Interviewer: The target is an HTH crp-type domain-containing protein from Hadesarchaea archaeon: MVQMLKKERVYRELVWLAERKPSVTQRELASACGVSLNLVNSVVRELKRIGAVAVRPMGLAILNPAKILYAWASQRHLEEDLSLRCAINLPVHEIEKNMPGEVVFTAFSGWRLRVGQAPFDYRTVYVYVRPQALPIVSRLFSTLPRARGEANVFVMAVEDPHLFHRSEHQLAPVGQIFVDIYALPTTPTTDGFLRDILEKNPHLRL

The starting nanobody, numbered sequentially, is: QVQLVESGGGLVQPGRSLRLSCAASGYTISNSVLAWYRQAPGKQRELVASILPGDITNYADSVKGRFTISRDNGKNTVYLQMNSLKPEDTAVYYCNVALDKYWGQGTQVTVSS

Structure prediction before any mutation:
């Protein structure tokens, strides 16, 4: 079982809070993320050094969410979280419709389903599941038309309660969608999606 | 100007059904995340059901198998079919469009013997 880095939860929470809460204490961050105060302190120290956050009387102030997003993106290793890959012989939108309620859509699907349109056609589907739900997804794939060749469906079974807590409507939060696309090989498709995310979330632009 | 108008609420006995409607004007719902939330007195608002583009649906565990979310893009309307109603379903039900962006005023559902 592959597990996302616990420090990613701190980045995820800070990006999530950026438009929602004017300040947060480091103890509140540790609690929300289910991580040690020492880990939070370490991440905050790095973010302070680059001017992304400041310590103030009412708690940590988020000064530059974009710097937090890119610090997170530079450490995102999506490939290391992959637990299952499969070549499904269906159009992307049919693959998405067949996914069980236990999945959380990220990357291209996550963005398209969140905003209702895609800036480019895409051919791959990336989803998160809790590890105990991986057999459900595997069983589903055995019922779908399979193809030989390159995988087009990628499943990340992760032990990250914070990710699932911040995922509503089977959609990963915007920050997670961004860093997951950022972790993919650069193409006009990835660039187009990243640009569209920033256009629709201007607080995340440098 | 976007408006969301909920209807179909009311007082019913346990075991009965209601169908809530939310008609949107000033915004086309066909490509949006659509949801029903509810808030009982003294409780936090909770997600009941959602429907994504492509008709991917989600339900709270407490309503699975009893409630069905649907939409009619031609009428620009989202629905919640509520079957086998229980007293714990008593709440104000809110329509939500485009995630947290647009909200209706709410419609009361009361399930009481």
């Amino acid at each position: 079982m592959v597990q996302m880095l616990k420090k990613e939860r701190v980045y995820r929470e800070l990006v999530w809070l950026a438009e929602r809460k004017p300040s947060v204490t480091q103890r509140e961050l540790a609690s929300a993320c289910g991580v040690s105060l020492n880990l939070v302190n370490s991440v905050v120290r790095e973010l302070k050094r680059i001017g992304a956050v400041a310590v103030r009387p009412m708690g940590l102030a988020i000064l530059n969410p974009a710097k937090i997003l890119y610090a997170w993106a530079s450490q995102r290793h999506l490939e290391e979280d992959l637990s299952l890959r499969c070549a499904i012989n269906l159009p992307v939108h049919e693959i998405e419709k067949n996914m069980p309620g236990e999945v959380v859509f990220t990357a291209f699907s996550g963005w398209r389903l969140r905003v209702g349109q895609a800036p480019f056609d895409y051919r791959t589907v990336y989803v998160y599941v809790r590890p105990q739900a991986l057999p459900i997804v595997s069983r589903l794939f055995s019922t779908l038309p399979r193809a030989r060749g390159e995988a087009n469906v990628f499943v990340m079974a992760v032990e990250d309660p914070h990710l699932f807590h911040r995922s509503e409507h089977q959609l990963a939060p915007v920050g997670q969608i961004f860093v997951d696309i950022y972790a993919l090989p650069t193409t006009p498709t990835t660039d187009g999606f990243l640009r569209d995310i920033l256009e629709k979330n201007p607080h995340l632009r440098l | 100007q976007v408006q969301l108008v909920e209807s179909g609420g009311g007082l019913v006995q346990p075991g009965r059904s209601l169908r809530l409607s939310c008609a949107a004007s000033g915004y086309t719902i066909s490509n949006s995340v659509l949801a029903w939330y509810r808030q009982a007195p003294g409780k936090q608002r909770e997600l009941v059901a959602s429907i994504l583009p492509g008709d991917i649906t989600n339900y709270a565990d407490s309503v699975k198998g009893r409630f069905t979310i649907s939409r009619d893009n031609g009428k620009n309307t989202v629905y919640l079919q509520m079957n086998s109603l229980k007293p714990e379903d008593t709440a104000v039900y809110y329509c939500n469009v485009a995630l947290d962006k647009y909200w209706g005023q709410g419609t009361q559902v009361t399930v009481s013997s």

Designer: Every structure and outcome here is a computed prediction, with no laboratory measurement behind it.

Interviewer: What is the expected affinity change for the mutant with G54K in CDR2 and L99F in CDR3?

Designer: A large decrease. G54 originally grazes target K97, and L99 rests against target R114 and H169. The mutant has no reliable pose, so the contacts cannot tell us which change is responsible.

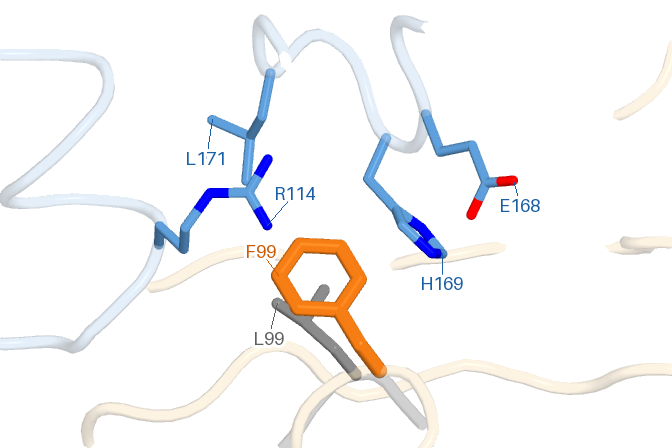
L99F overlaid on the parent's pose near R114, E168, H169 and L171, with the old side chain gray, the new one orange and target residues blue. Dashes in these pictures mark polar contacts in a single prediction; some don't hold up in repeat predictions, and the text doesn't count them.

Interviewer: Would N31H in CDR1 with P53R in CDR2 be a predicted gain or loss?

Designer: A heavy loss. N31 lies against target G116 and P53 against target L113. The larger replacements may not fit there, but again no trustworthy pose emerges.

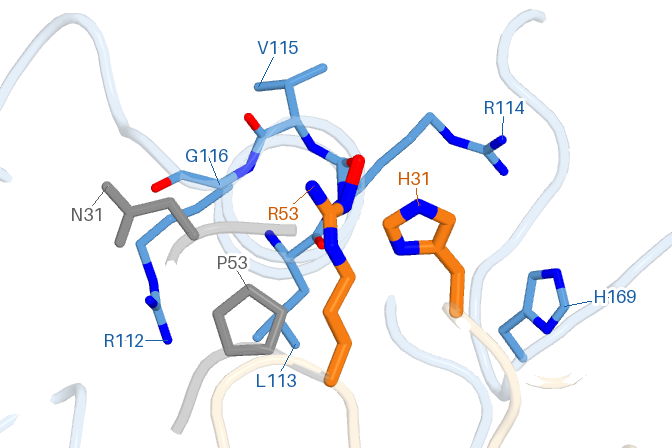
P53R and N31H near target R112 through G116.

Interviewer: Does N58R in CDR2 with L99F reduce predicted binding?

Designer: No, it increases it, making this the parent sequence. F99 keeps leucine's contacts and adds target E168, plausibly through its broader ring. R58 stays against target Q170 but leaves H169. Binder D100 gains a salt bridge to target R20, while binder S50 loses its hydrogen bond to H169. Neither change earns sole credit, though G54K now looks the likelier problem in the first mutant.

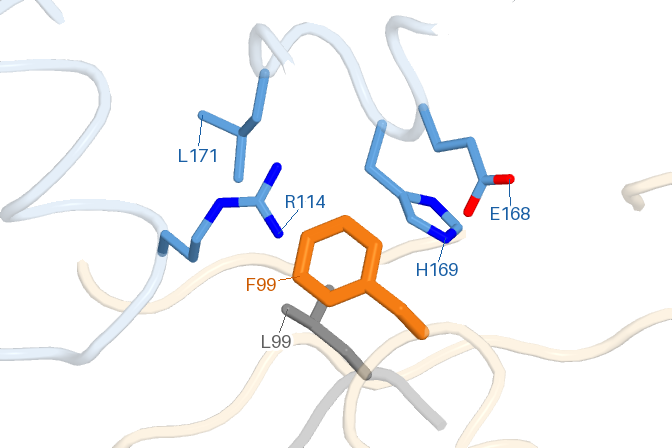
L99F beside target R114, E168, H169 and L171.

Interviewer: Characterise the modelled effect of N31S with P53G.

Designer: Favourable: binding improves, and both changes enter the parent sequence. S31 only brushes target R114 through G116. Position 53 trades packing on target L113 and G116 for a backbone-to-backbone hydrogen bond with L113. Glycine has the amide hydrogen that proline lacks, and its flexibility may help the backbones meet. Binder F99 also reaches target L171.

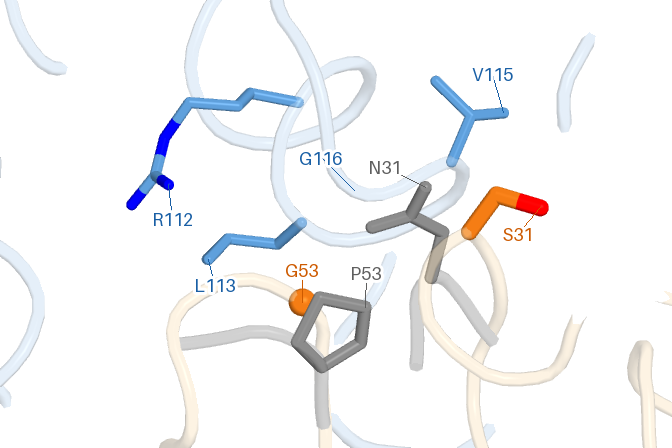
P53G and N31S near target R112, L113, V115 and G116.

Interviewer: What do S31N and the CDR2 change I56F do to predicted affinity?

Designer: Nothing meaningful, so the parent sequence stays. N31 again rests on target G116. F56 keeps isoleucine's contacts with target E96, K97 and L113 and adds F105, but binder S50 and R58 lose some packing. Restoring asparagine without apparent cost hints that P53G mattered more in the previous mutant.

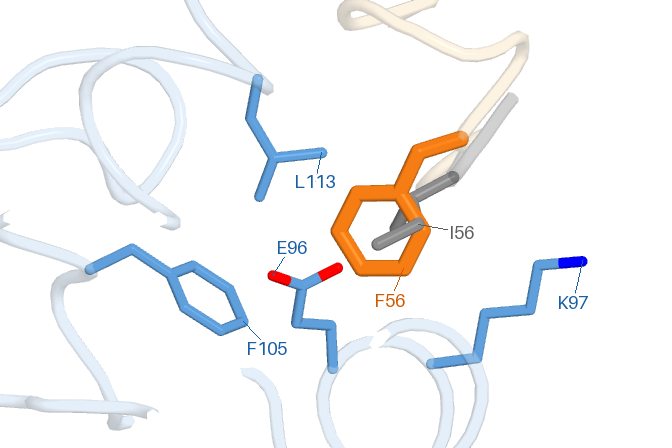
I56F among target E96, K97, F105 and L113.

Interviewer: What affinity change is expected for G54N with F99L?

Designer: A steep decrease, with no dependable pose. G54 sits just beside target K97, R112 and L113, while F99 covers target R114, E168, H169 and L171. The starting design adopts a pose with leucine at 99, so I suspect the loss of glycine, although the smaller side chain at 99 may contribute.

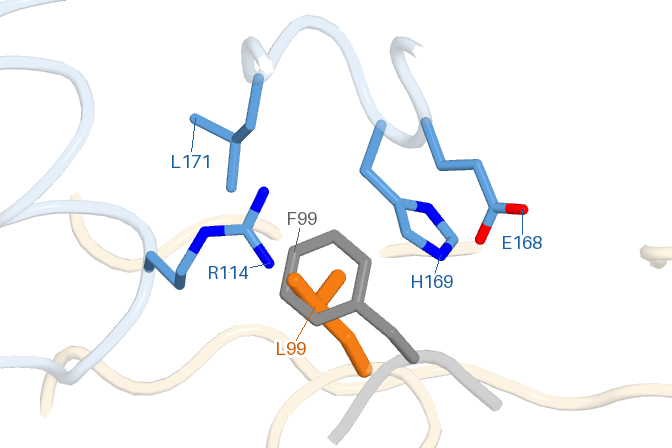
F99L near target R114, E168, H169 and L171.

Interviewer: Would R58K with A98D in CDR3 be a modelled gain or loss?

Designer: Neither, and we keep the parent sequence. Lysine, also long and positive, packs against target Q170 and hydrogen-bonds to it as arginine does in the parent. Position 98 has no lasting target contact either way, and binder F99 slips off target L171.

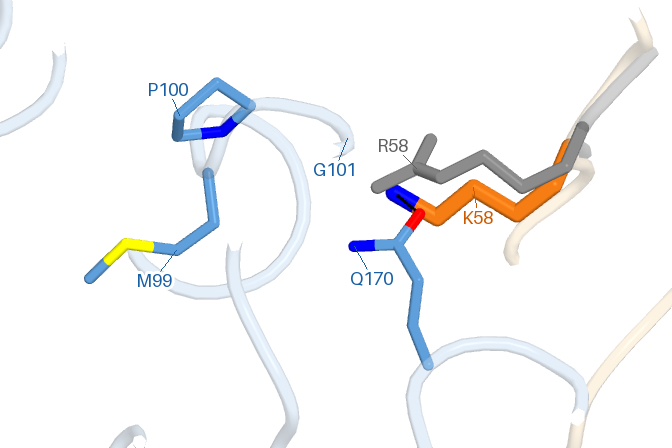
R58K near target M99, P100, G101 and Q170.

Interviewer: Does I29V in CDR1 with A98N reduce computed binding?

Designer: No, it increases it, and this becomes the parent sequence. Neither position consistently touches the target before or after, so the contacts don't explain the gain. An effect on loop shape is only a guess.

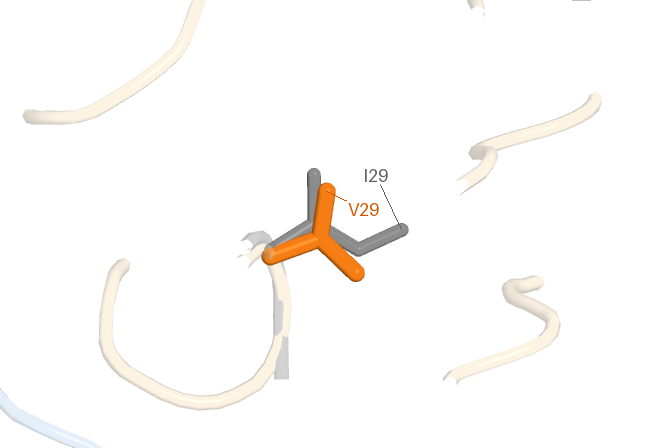
I29V, with no target residue close enough to draw.

Interviewer: Characterise the predicted effect of S30G in CDR1 with I56D.

Designer: Unfavourable: binding suffers. Position 30 loses its faint contact with target V115 and G116. D56 keeps target L113 but loses E96 and K97. Aspartate offers less nonpolar surface than isoleucine or phenylalanine, and E96 may repel it. Binder R58 also swaps its hydrogen bond to target Q170 for one to the E96 backbone.

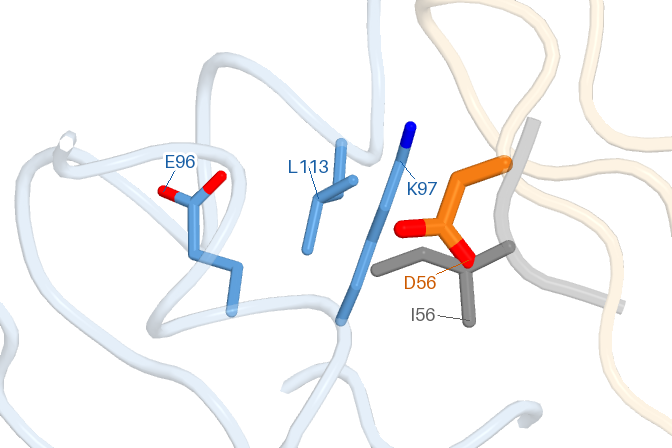
I56D beside target E96, K97 and L113.

Interviewer: What do F99R and D100E, both in CDR3, do to modelled affinity?

Designer: They lower it sharply. R99 forms a salt bridge with target E168 but gives up the ring's packing on R114, H169 and L171. E100 loses the salt bridge to target R20, lying instead against W16 and near the like-charged E168. One new charge pair apparently cannot repay those losses.

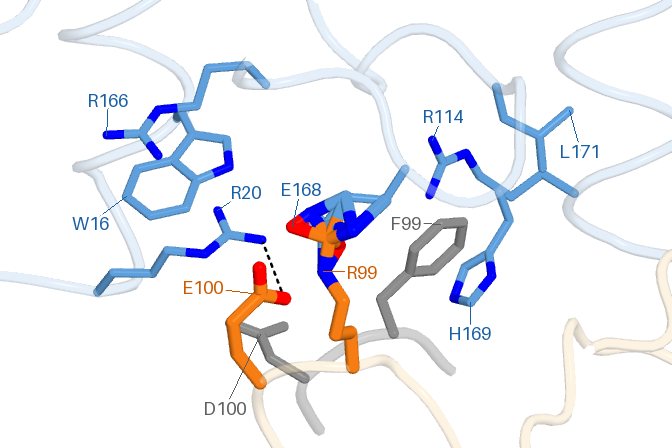
F99R and D100E near target W16, R20, R114, E168, H169 and L171.

Interviewer: What is the expected affinity change for A35L in CDR1 with L52F in CDR2?

Designer: A large decrease. In the parent sequence, A35 grazes target H169 and L52 packs against it. Enlarging both may crowd the histidine, but there is no credible pose to check that against.

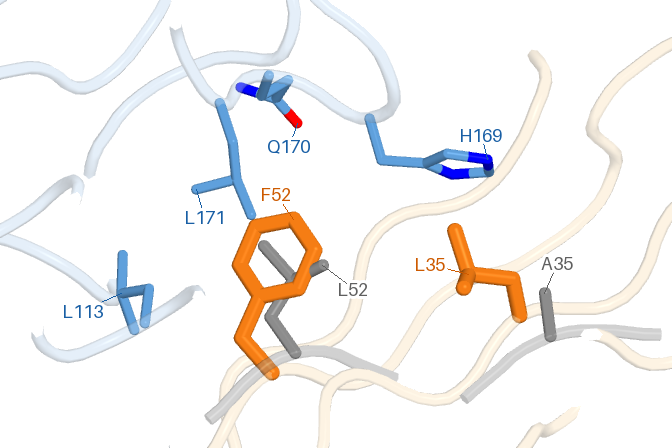
L52F and A35L near target L113, H169, Q170 and L171.

Interviewer: Would V33L in CDR1 with S50K in CDR2 be a predicted gain or loss?

Designer: A major loss. Both original residues lie against target H169. L33 still does, but K50 hardly reaches it and binder L52 loses it. Binder D100 also loses its salt bridge to target R20. I infer that the larger side chains disturb a snug fit around the histidine.

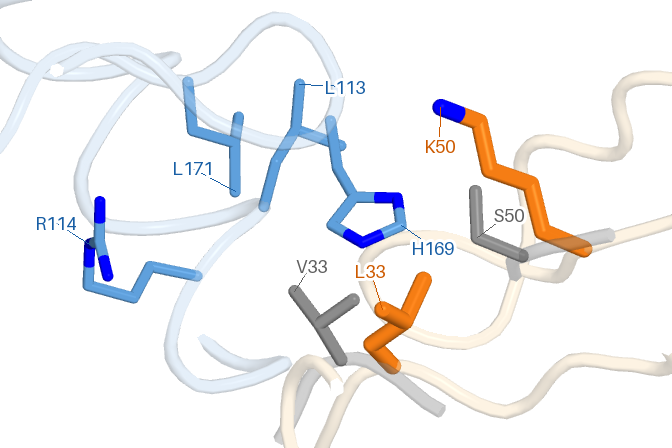
V33L and S50K near target L113, R114, H169 and L171.

Interviewer: Does R58S with F99M reduce modelled binding?

Designer: Yes, greatly. Serine seems too short to hold target Q170, losing the hydrogen bond and most of the packing. M99 keeps target E168, H169 and L171 but loses R114, and binder L52 shifts from H169 to L113. Either change could account for the drop.

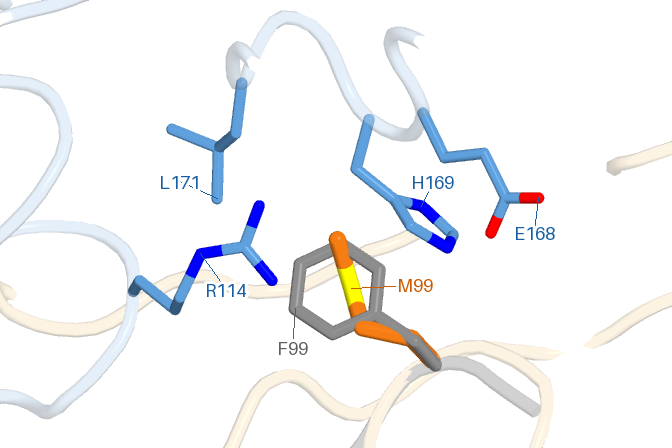
F99M near target R114, E168, H169 and L171.

Interviewer: Characterise the computed effect of L52I with F99W.

Designer: Strongly unfavourable. I52 contacts target L171 in place of H169, perhaps because it branches closer to the backbone. W99 touches the same residues as phenylalanine, and binder G53 gains a backbone hydrogen bond to target R112. The contacts therefore don't readily explain so large a fall.

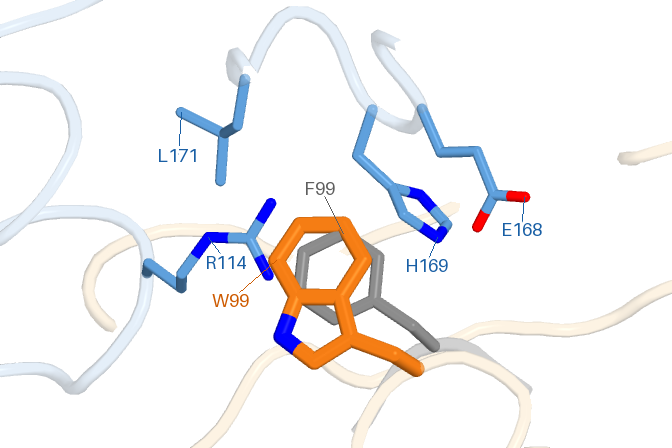
F99W beside target R114, E168, H169 and L171.

Interviewer: What do S32W in CDR1 and G54L do to predicted affinity?

Designer: They lower it substantially. W32, like serine, only skims target R114 and V115. L54 packs on target H93, R112 and L113, where glycine merely brushes K97 and R112, so added contact is no guarantee of improvement. Lysine, asparagine and leucine at 54 all appear in much poorer mutants, suggesting the loop needs glycine's flexibility, though none is tested alone.

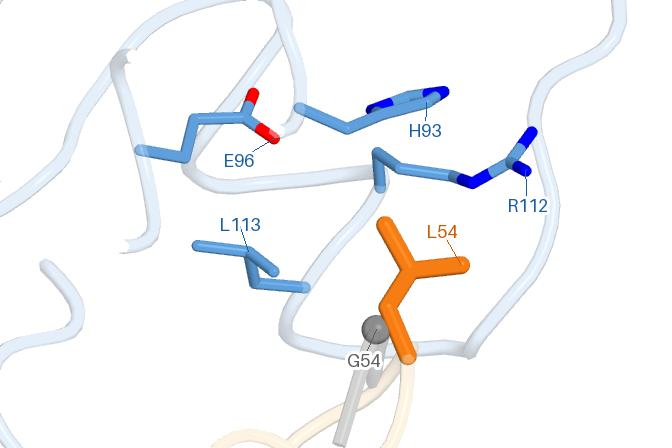
G54L near target H93, E96, R112 and L113.

Interviewer: Which design comes out best overall?

Designer: The one carrying I29V, N31S, P53G, N58R, A98N and L99F, predicted to bind far better than the start, with a confidently modelled interface: QVQLVESGGGLVQPGRSLRLSCAASGYTVSSSVLAWYRQAPGKQRELVASILGGDITRYADSVKGRFTISRDNGKNTVYLQMNSLKPEDTAVYYCNVNFDKYWGQGTQVTVSS

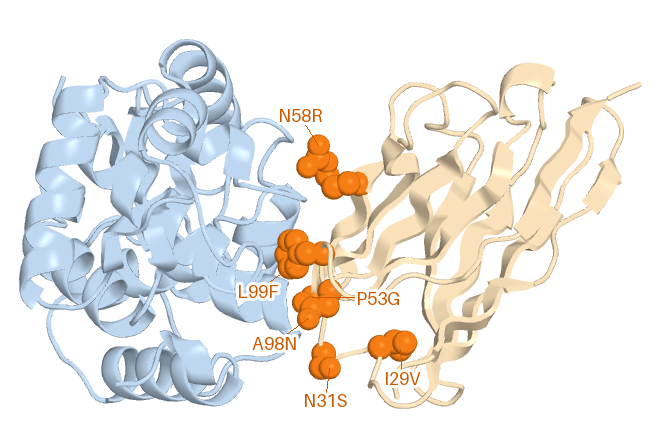
The final complex, with the target pale blue, the binder pale orange and side chains that differ from the start as orange spheres.

Interviewer: What does this target want from a binder?

Designer: The predictions favour a close fit around target H169, supplied by binder V33, framework L47, S50, L52 and F99, with that phenylalanine also covering target R114, E168 and L171. In CDR2 they favour glycine at 53 for the backbone bond to target L113, glycine at 54, a hydrophobic isoleucine or phenylalanine at 56, and arginine or lysine at 58 to reach target Q170. Aspartate at 100 pairs with target R20. V29 and N98 accompany a gain without steady target contact.

They disfavour extra bulk at 33, 35, 50 and 52, any tested side chain at 54, aspartate at 56, serine at 58, and replacing F99 or D100. Because the changes come in pairs, each single-position preference remains an inference.